A minibinder against a putative alpha/beta hydrolase

The starting design is a 68-residue minibinder with three helices and a short strand, which lies alongside a strand of its target, a putative hydrolase or acyltransferase of the alpha/beta superfamily. All structures here are modelled, and every statement about binding is a prediction drawn from them, not a measurement.

Target sequence: MGAAPTIMLRDDAALHVFDTGQGLPIVFQHGLGGDAAQVALNFPDSPSRRRLTVECRAQGGSGAGGKRPFSIGMFANDVLAAADAAGIERFVAGGISMGAAIALHLAARHPARVTALVLVRPAWTFDAAPQNMRPYVEVAELIRDHPLEEARDIFAASATAARFRSEAPDNLASLLGFFARDNASVFAEVMQAIANDGPGVTRAMATGLAIPTLVVGSGIDLVHPLATARELAETIPGAALTEVTPKALDKDRHFTEIRAAIGGFLDRNFNNQDQS

Starting design: MITEEELLELVYKYSGFDDGIFPDDEGEDPKEAKAFKKILEKPREKNETIVLTIAELRELIEKEMANL

Folding the sequences together gives this model.
């Protein structure tokens, strides 16, 4: 049984916030449709690392609120508010997929707040509506336009599903799972809005980042292409790129390698300061 | 007294009064949900964020129910 959340009231939204550990402050965010459990699989939690995670609107146990449209910027502002309420002025920013876009947004738009950047399986570089996120829009439109069982069957028979079945079956499993959510209608609004959005960060802003940066990517992932991770690592000065075993090949190794990469990065950049 | 499970359901179900989680709610909201919505609707100072433990949120909801 995981720790109970605190509840953050933002506008008319009530959001789950998890604040675990002590010491080095880290804000670490889940991907689209994920939750704090997804973060725990990817992040090397320890008593000496204080990790703050917000379950974004309509995701995990958090309510949707009434504000529209959903955006990466809106979610970044919710995360920043949680950090403020926790008394965390400066933090490592990181996350998976959508969470990586949130972290990049925070680093570029609030540089005085971010001490290092961790981008796990990023789906965005700098443009809104990247092609790799189009399957999310396709799923969202089907849920909007059809009863869920019919929507799932239409998607499963689509050219997109056929390609994913052949090339990235782990991604297909995730996409099919969205038809089974008990909040599928409101989450379809999230998917459509986020998949059409971007981190709000230009290439010029990224070339100006002056903080330690880790980018983690893997193959066999059509939603989070390794090329996206490579482009971010090549653009952000001094960024390190670590390629891990694809989840589709070995799930346990995938997460073990991600946690080790993040842990090593944090140790290299912050442990020499911890002797004080 | 509202259980932790009931409270977390209120957060999930009744945050965002016009979302698709309640597509055909023909009945009047339960007293607990009405109280929770009133807490969400209260104006806050610019940039004010309220963070509550489960126990604190339960107390606010129960207090608000007494005022309905």
């Amino acid at each position: 049984m995981g720790a109970a959340p605190t509840i953050m009231l933002r506008d008319d939204a009530a959001l789950h916030v998890f604040d675990t550990g002590q010491g080095l402050p880290i804000v670490f965010q889940h991907g689209l449709g994920g939750d704090a459990a997804q973060v725990a699989l990817n992040f090397p939690d320890s008593p000496s690392r204080r990790r703050l995670t917000v379950e974004c609107r309509a995701q995990g146990g958090s309510g949707a609120g009434g504000k529209r449209p959903f955006s990466i910027g809106m979610f970044a502002n919710d995360v920043l508010a949680a950090a403020d309420a926790a008394g965390i002025e400066r933090f490592v920013a990181g996350g998976i997929s959508m969470g990586a876009a949130i972290a990049l947004h925070l680093a570029a738009r609030h540089p005085a707040r971010v001490t290092a950047l961790v981008l796990v399986r990023p789906a965005w570089t700098f443009d809104a509506a990247p092609q790799n996120m189009r399957p999310y829009v396709e799923v969202a439109e089907l849920i909007r336009d059809h009863p869920l069982e019919e929507a799932r069957d239409i998607f499963a028979a689509s050219a997109t599903a056929a390609r994913f079945r052949s090339e990235a079956p782990d991604n297909l499993a995730s996409l099919l799972g969205f038809f089974a959510r008990d909040n599928a209608s409101v989450f379809a609004e999230v998917m459509q809005a986020i998949a059409n959005d971007g981190p709000g960060v230009t290439r010029a802003m990224a070339t100006g980042l002056a903080i330690p940066t880790l980018v983690v990517g893997s193959g066999i992932d059509l939603v989070h292409p390794l090329a996206t991770a490579r482009e971010l690592a090549e653009t952000i000065p001094g960024a390190a790129l670590t390629e891990v075993t694809p989840k589709a090949l070995d799930k346990d190794r995938h997460f073990t390698e991600i946690r080790a990469a993040i842990g090593g990065f944090l140790d290299r950049n912050f442990n020499n300061q911890d002797q004080s | 007294m509202i259980t932790e499970e009931e409270l977390l359901e209120l957060v999930y179900k009744y945050s965002g009064f016009d979302d698709g989680i309640f597509p055909d709610d023909e009945g009047e909201d339960p007293k607990e949900a009405k109280a929770f919505k009133k807490i969400l609707e209260k104006p806050r100072e610019k940039n004010e964020t309220i963070v509550l433990t489960i126990a604190e949120l339960r107390e606010l909801i129960e207090k608000e129910m007494a005022n309905l």

The binder's Ile50 and Leu52 form backbone hydrogen bonds with target Leu9 and Ile7, respectively. Side chains gather around this pairing: binder Val11, Ile54 and Leu57 cover target Ile7, while binder Thr49 and Val51 meet target Met8. From the second helix, Phe36, Leu40 and Arg44 reach target Ala14, Asp12 and Asp11, in that order. Binder Ser15 hydrogen-bonds to the target backbone at Asp12 and Ala14, and binder Tyr12 rests against target loop residues Gly61, Asp182 and Asn183. Each candidate is compared with the parent sequence, meaning the best design up to that point.

The first candidate carries p.Tyr12Leu, in the binder's first helix, and its predicted binding is weaker. Tyrosine packs against the target loops and hydrogen-bonds to Asp182, whereas leucine only grazes the target from Gly60 to Gly63. Binder Val11 also loses its contact with target Ile7. Leucine is hydrophobic but has neither the reach nor the hydroxyl of tyrosine, which probably explains why it cannot bridge the loops.

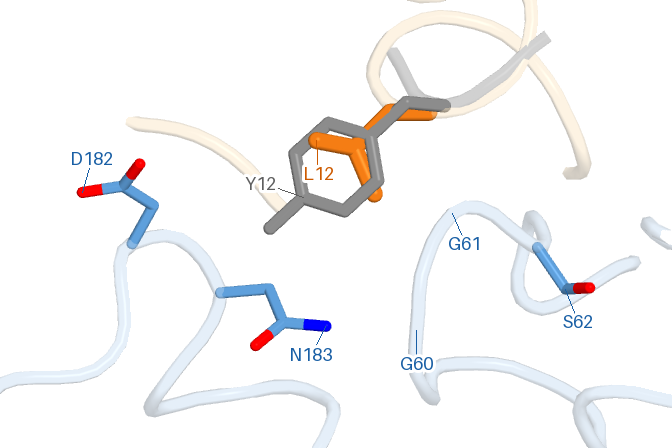
The p.Tyr12Leu site, with the old side chain in gray, the new one in orange, and target Gly60, Gly61, Ser62, Asp182 and Asn183 in blue. The close-ups each come from a single predicted structure, whose polar contacts are dashed; only those that persist from model to model count as bonds in the text.

The substitution p.Asp19Pro, in the loop after the first helix, is predicted to be harmless but brings no gain. Neither residue makes lasting contact with the target, and the loop appears to tolerate proline's restricted backbone. Contact between binder Leu52 and target Leu9 lapses at no evident cost. The parent sequence is retained.

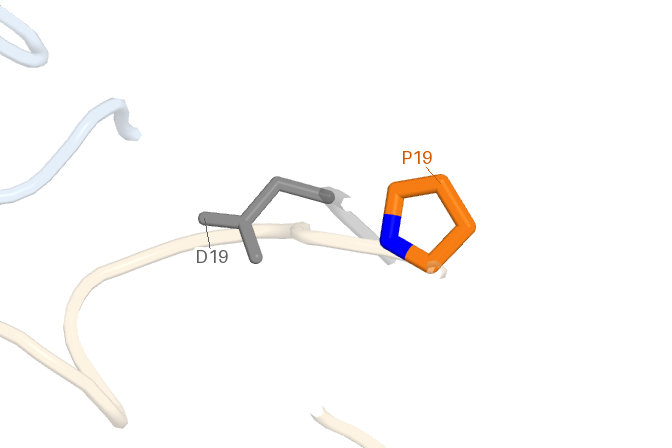
The p.Asp19Pro site, with the old binder laid onto the new pose and no target residue near enough to be drawn.

With p.Ser15Thr + p.Phe36Leu, the modelled interface deteriorates sharply. Threonine gives up the serine's hydrogen bonds to target Asp12 and Ala14 and its packing against Gly63, forming a backbone bond with target Ala64 instead. In the second helix, leucine fails to hold the phenylalanine's contact with target Ala14. Binder Val11 comes away from target Ile7 and Ala14, and binder Tyr12 from target Asn183. A branched loop residue and a smaller helix residue could each loosen the fit around Ala14, and their effects cannot be separated.

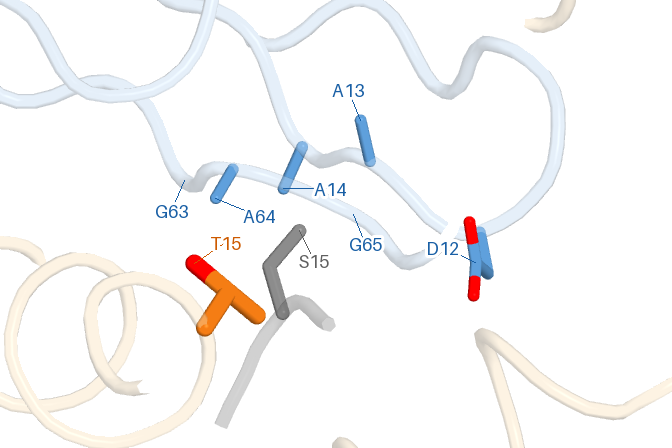
The p.Ser15Thr site, with target Asp12 to Ala14 and Gly63 to Gly65.

The candidate p.Tyr12Ala + p.Gly16Gln comes out far behind in the prediction. Alanine retains only a faint touch on target Gly61. At loop position 16, glycine brushes target Asp12, Gly65 and Gly66, whereas glutamine lies against target Asn183 in a shifted binding pose. Binder Val11 again leaves target Ile7 and Ala14, and binder Ser15 loses its hydrogen bond to Ala14. Removal of the aromatic anchor is a likely contributor, although replacing a flexible glycine may add to the damage.

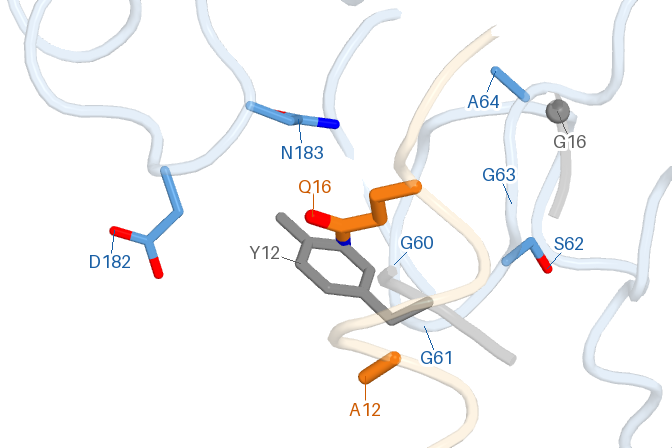
The p.Tyr12Ala + p.Gly16Gln sites, with target Gly60 to Ala64, Asp182 and Asn183.

Introducing positive charges through p.Tyr12Lys + p.Leu40Arg is predicted to impair binding. Lysine might be expected to pair with target Asp182, yet it only skims that residue, Gly60 and Gly61. Arginine keeps the leucine's contact with target Asp12 and adds a hydrogen bond to its backbone. Elsewhere, binder Leu8 gains target His16, but binder Val11 loses target Ile7 and binder Ser15 loses its bond to target Ala14. Complementary charge seems a poor replacement for the tyrosine ring, though the arginine's own effect is unresolved.

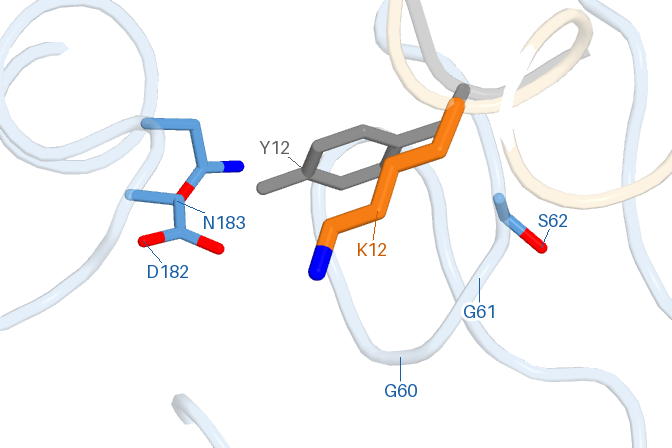
The p.Tyr12Lys site, with target Gly60 to Ser62, Asp182 and Asn183.

Predicted binding is much weaker for p.Phe36His + p.Ile54Glu. In the parent, Phe36 covers target Ala14, and Ile54, in the third helix, covers target Ile7. The candidate cannot be placed reliably on the target, so its contacts are unknown. Both substitutions bring polar groups to nonpolar surfaces, where the cost of shedding water would plausibly go unrepaid.

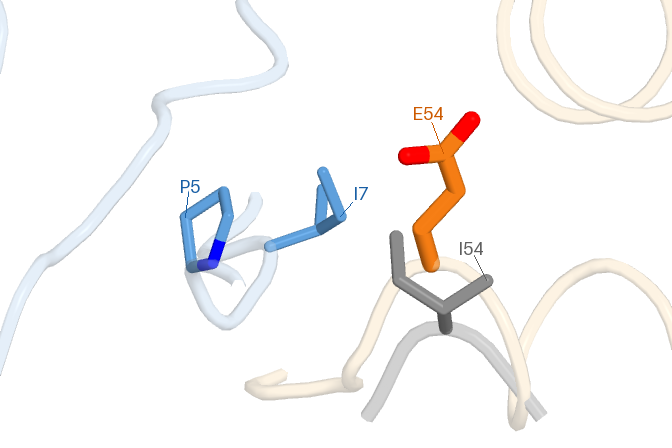
The p.Ile54Glu site, with target Pro5 and Ile7.

The candidate p.Ile54Leu + p.Asn67Lys, with both changes in the third helix, comes out ahead in the prediction. Leucine sits against target Ile7 just as isoleucine does, and position 67 has no persistent target contact before or after. The contacts therefore do not explain the gain, which might reflect side-chain shape or the greater helix preference of both new residues. Both substitutions enter the parent sequence.

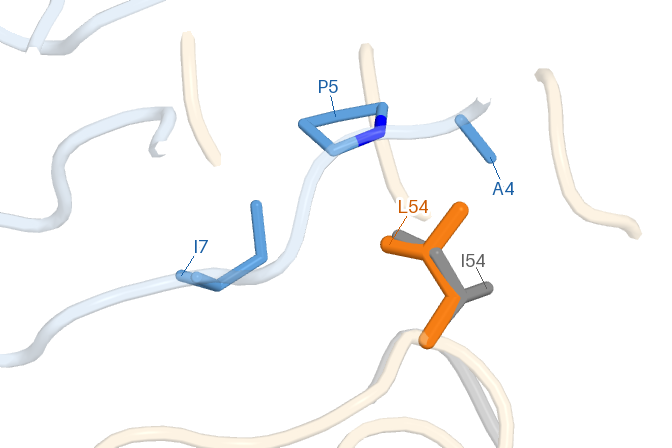
The p.Ile54Leu site, with target Ala4, Pro5 and Ile7.

The pair p.Ile39Pro + p.Glu48Gln is predicted to be very harmful. Binder Ile39, in the second helix, and Glu48, in the loop before the strand, make only glancing contact with target Leu9 in the parent, and the candidate has no dependable binding pose. Proline lacks the amide hydrogen that a helix needs, so disruption of the binder's fold is a reasonable inference, although the glutamine is not tested separately.

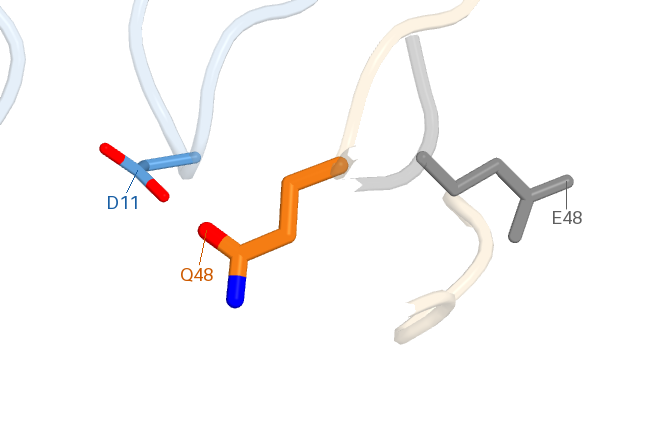
The p.Glu48Gln site, with target Asp11.

With the loop substitutions p.Asp25Thr + p.Thr49Val, the modelled interface improves. Position 25 has no regular partner on the target in either form. Valine keeps the threonine's contacts with target Met8 and Arg10, presenting a methyl group in place of a hydroxyl. That may better suit methionine and the aliphatic part of arginine, but the credit cannot be assigned to one substitution. Both are carried forward.

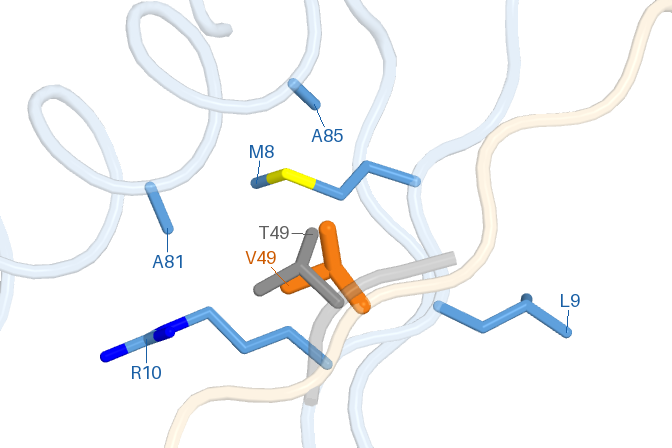
The p.Thr49Val site, with target Met8, Leu9, Arg10, Ala81 and Ala85.

Combining p.Phe22Ile + p.Ile50Lys is predicted to impair binding severely. In the parent, loop residue Phe22 lies against target Asp182 and Asn183, and isoleucine does not maintain these contacts. In the strand, Lys50 preserves the backbone hydrogen bond to target Leu9 and also packs against it. Binder Arg44 gains target Leu9 and binder Val51 gains target Thr6, while binder Val49 loses target Arg10. Since the strand pairing survives, the missing aromatic ring is the likelier cause.

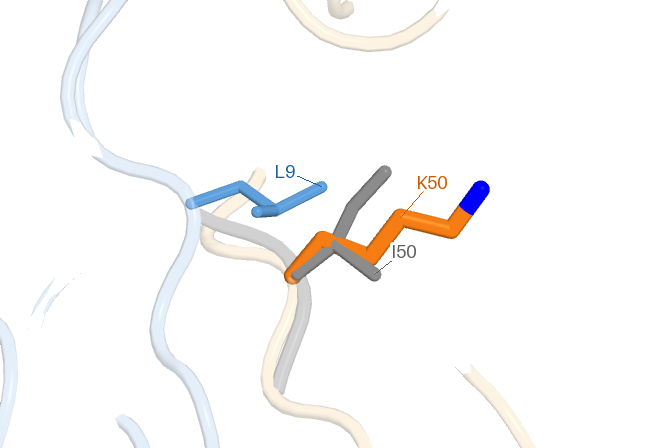
The p.Ile50Lys site, with target Leu9.

The candidate p.Ile39Phe + p.Leu54Gln falls far behind its parent in the prediction. Phenylalanine turns a marginal contact with target Leu9 into steady packing, and binder Ile50 gains side-chain contact with that leucine as binder Leu52 loses it. Glutamine abandons target Ile7 for a hydrogen bond to the backbone of target Pro5. Together with the earlier glutamate candidate, this suggests that position 54 needs a nonpolar side chain, although neither polar residue is tested alone.

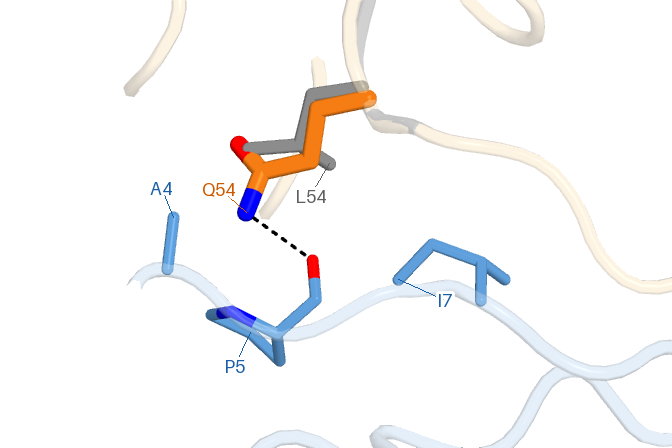
The p.Leu54Gln site, with target Ala4, Pro5 and Ile7.

For p.Leu10Phe + p.Ile50Lys, predicted binding is weaker. Position 10, in the first helix, does not consistently engage the target with either side chain. Lys50 again keeps the backbone bond and rests against target Leu9, and binder Phe17 gains target Gly66. These contacts offer no explanation for the decline; the larger ring at position 10 may disturb packing within the binder.

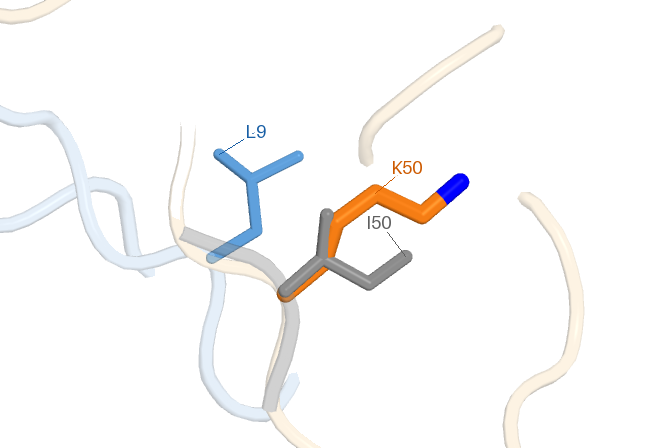
The p.Ile50Lys substitution beside target Leu9.

The single substitution p.Pro43Val, in the second helix, is predicted to be helpful. Proline has no settled contact with the target, whereas valine packs against target Leu9. Binder Leu40 also reaches Leu9, binder Phe17 meets target Asp12, and binder Val49 meets target Ala81. Hydrogen bonds from binder Gly16 and Arg44 to the target backbone at Asp12 and Asp11 are lost. Better burial of Leu9, perhaps aided by a more regular helix, appears to outweigh them, and this candidate becomes the parent sequence.

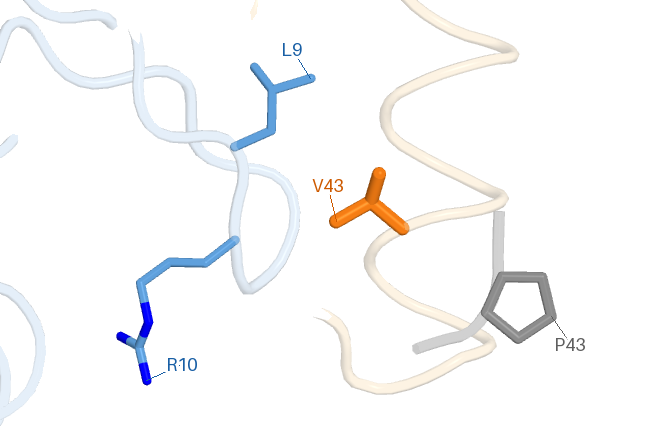
The p.Pro43Val site, with target Leu9 and Arg10 and the old binder laid onto the new pose.

On its own, p.Ile50Lys leaves predicted binding essentially unchanged and is not adopted. The hydrogen bond to target Leu9 persists, as befits a bond between backbones, although binder Val49 loses target Ala81. This tolerance points to p.Phe22Ile and p.Leu10Phe as the harmful members of the earlier pairs, with the reservation that the parent now contains Val43.

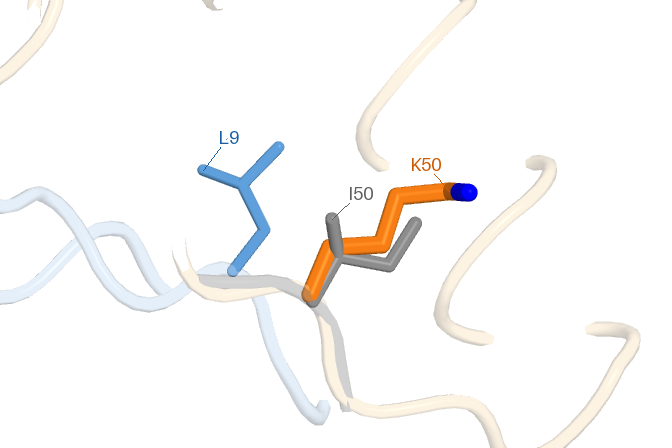
Target Leu9 and the binder's p.Ile50Lys substitution.

The best design overall carries p.Asp25Thr + p.Pro43Val + p.Thr49Val + p.Ile54Leu + p.Asn67Lys. It comes out far ahead of the starting design in the prediction, and its interface is modelled with confidence.

Final design: MITEEELLELVYKYSGFDDGIFPDTEGEDPKEAKAFKKILEKVREKNEVIVLTLAELRELIEKEMAKL

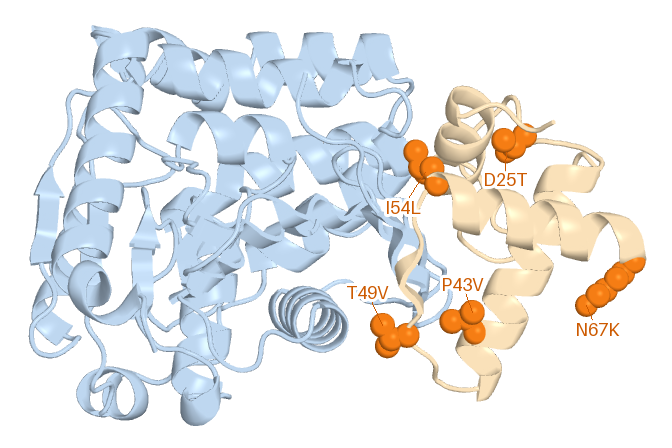
The whole final complex, with the target in pale blue, the binder in pale orange and side chains that differ from the start as orange spheres.

Against this target, the predictions favor backbone pairing with target Ile7 and Leu9, supplied by binder positions 52 and 50 and surrounded by nonpolar side chains. In the preferred arrangement, binder Val11, Leu54 and Leu57 cover target Ile7, binder Val49 and Val51 cover target Met8, and binder Leu40, Val43 and Leu52 cover target Leu9. Valine at 43 is the only gain traced to a single substitution. Position 50 seems to work mainly through its backbone and accepts lysine as well as isoleucine.

Beyond the strand, the predictions favor the binder's aromatic Tyr12 and probably Phe22 against target Asp182 and Asn183, along with binder Ser15 and Phe36 beside target Ala14, though the evidence for all but Tyr12 comes from paired changes. They argue against replacing these rings with aliphatic or polar side chains and, with the same caution, against polar residues at 54, proline at 39 and extra bulk at 10 or 16. Candidates that gain a hydrogen bond while surrendering aromatic or nonpolar anchors consistently come out behind in the prediction.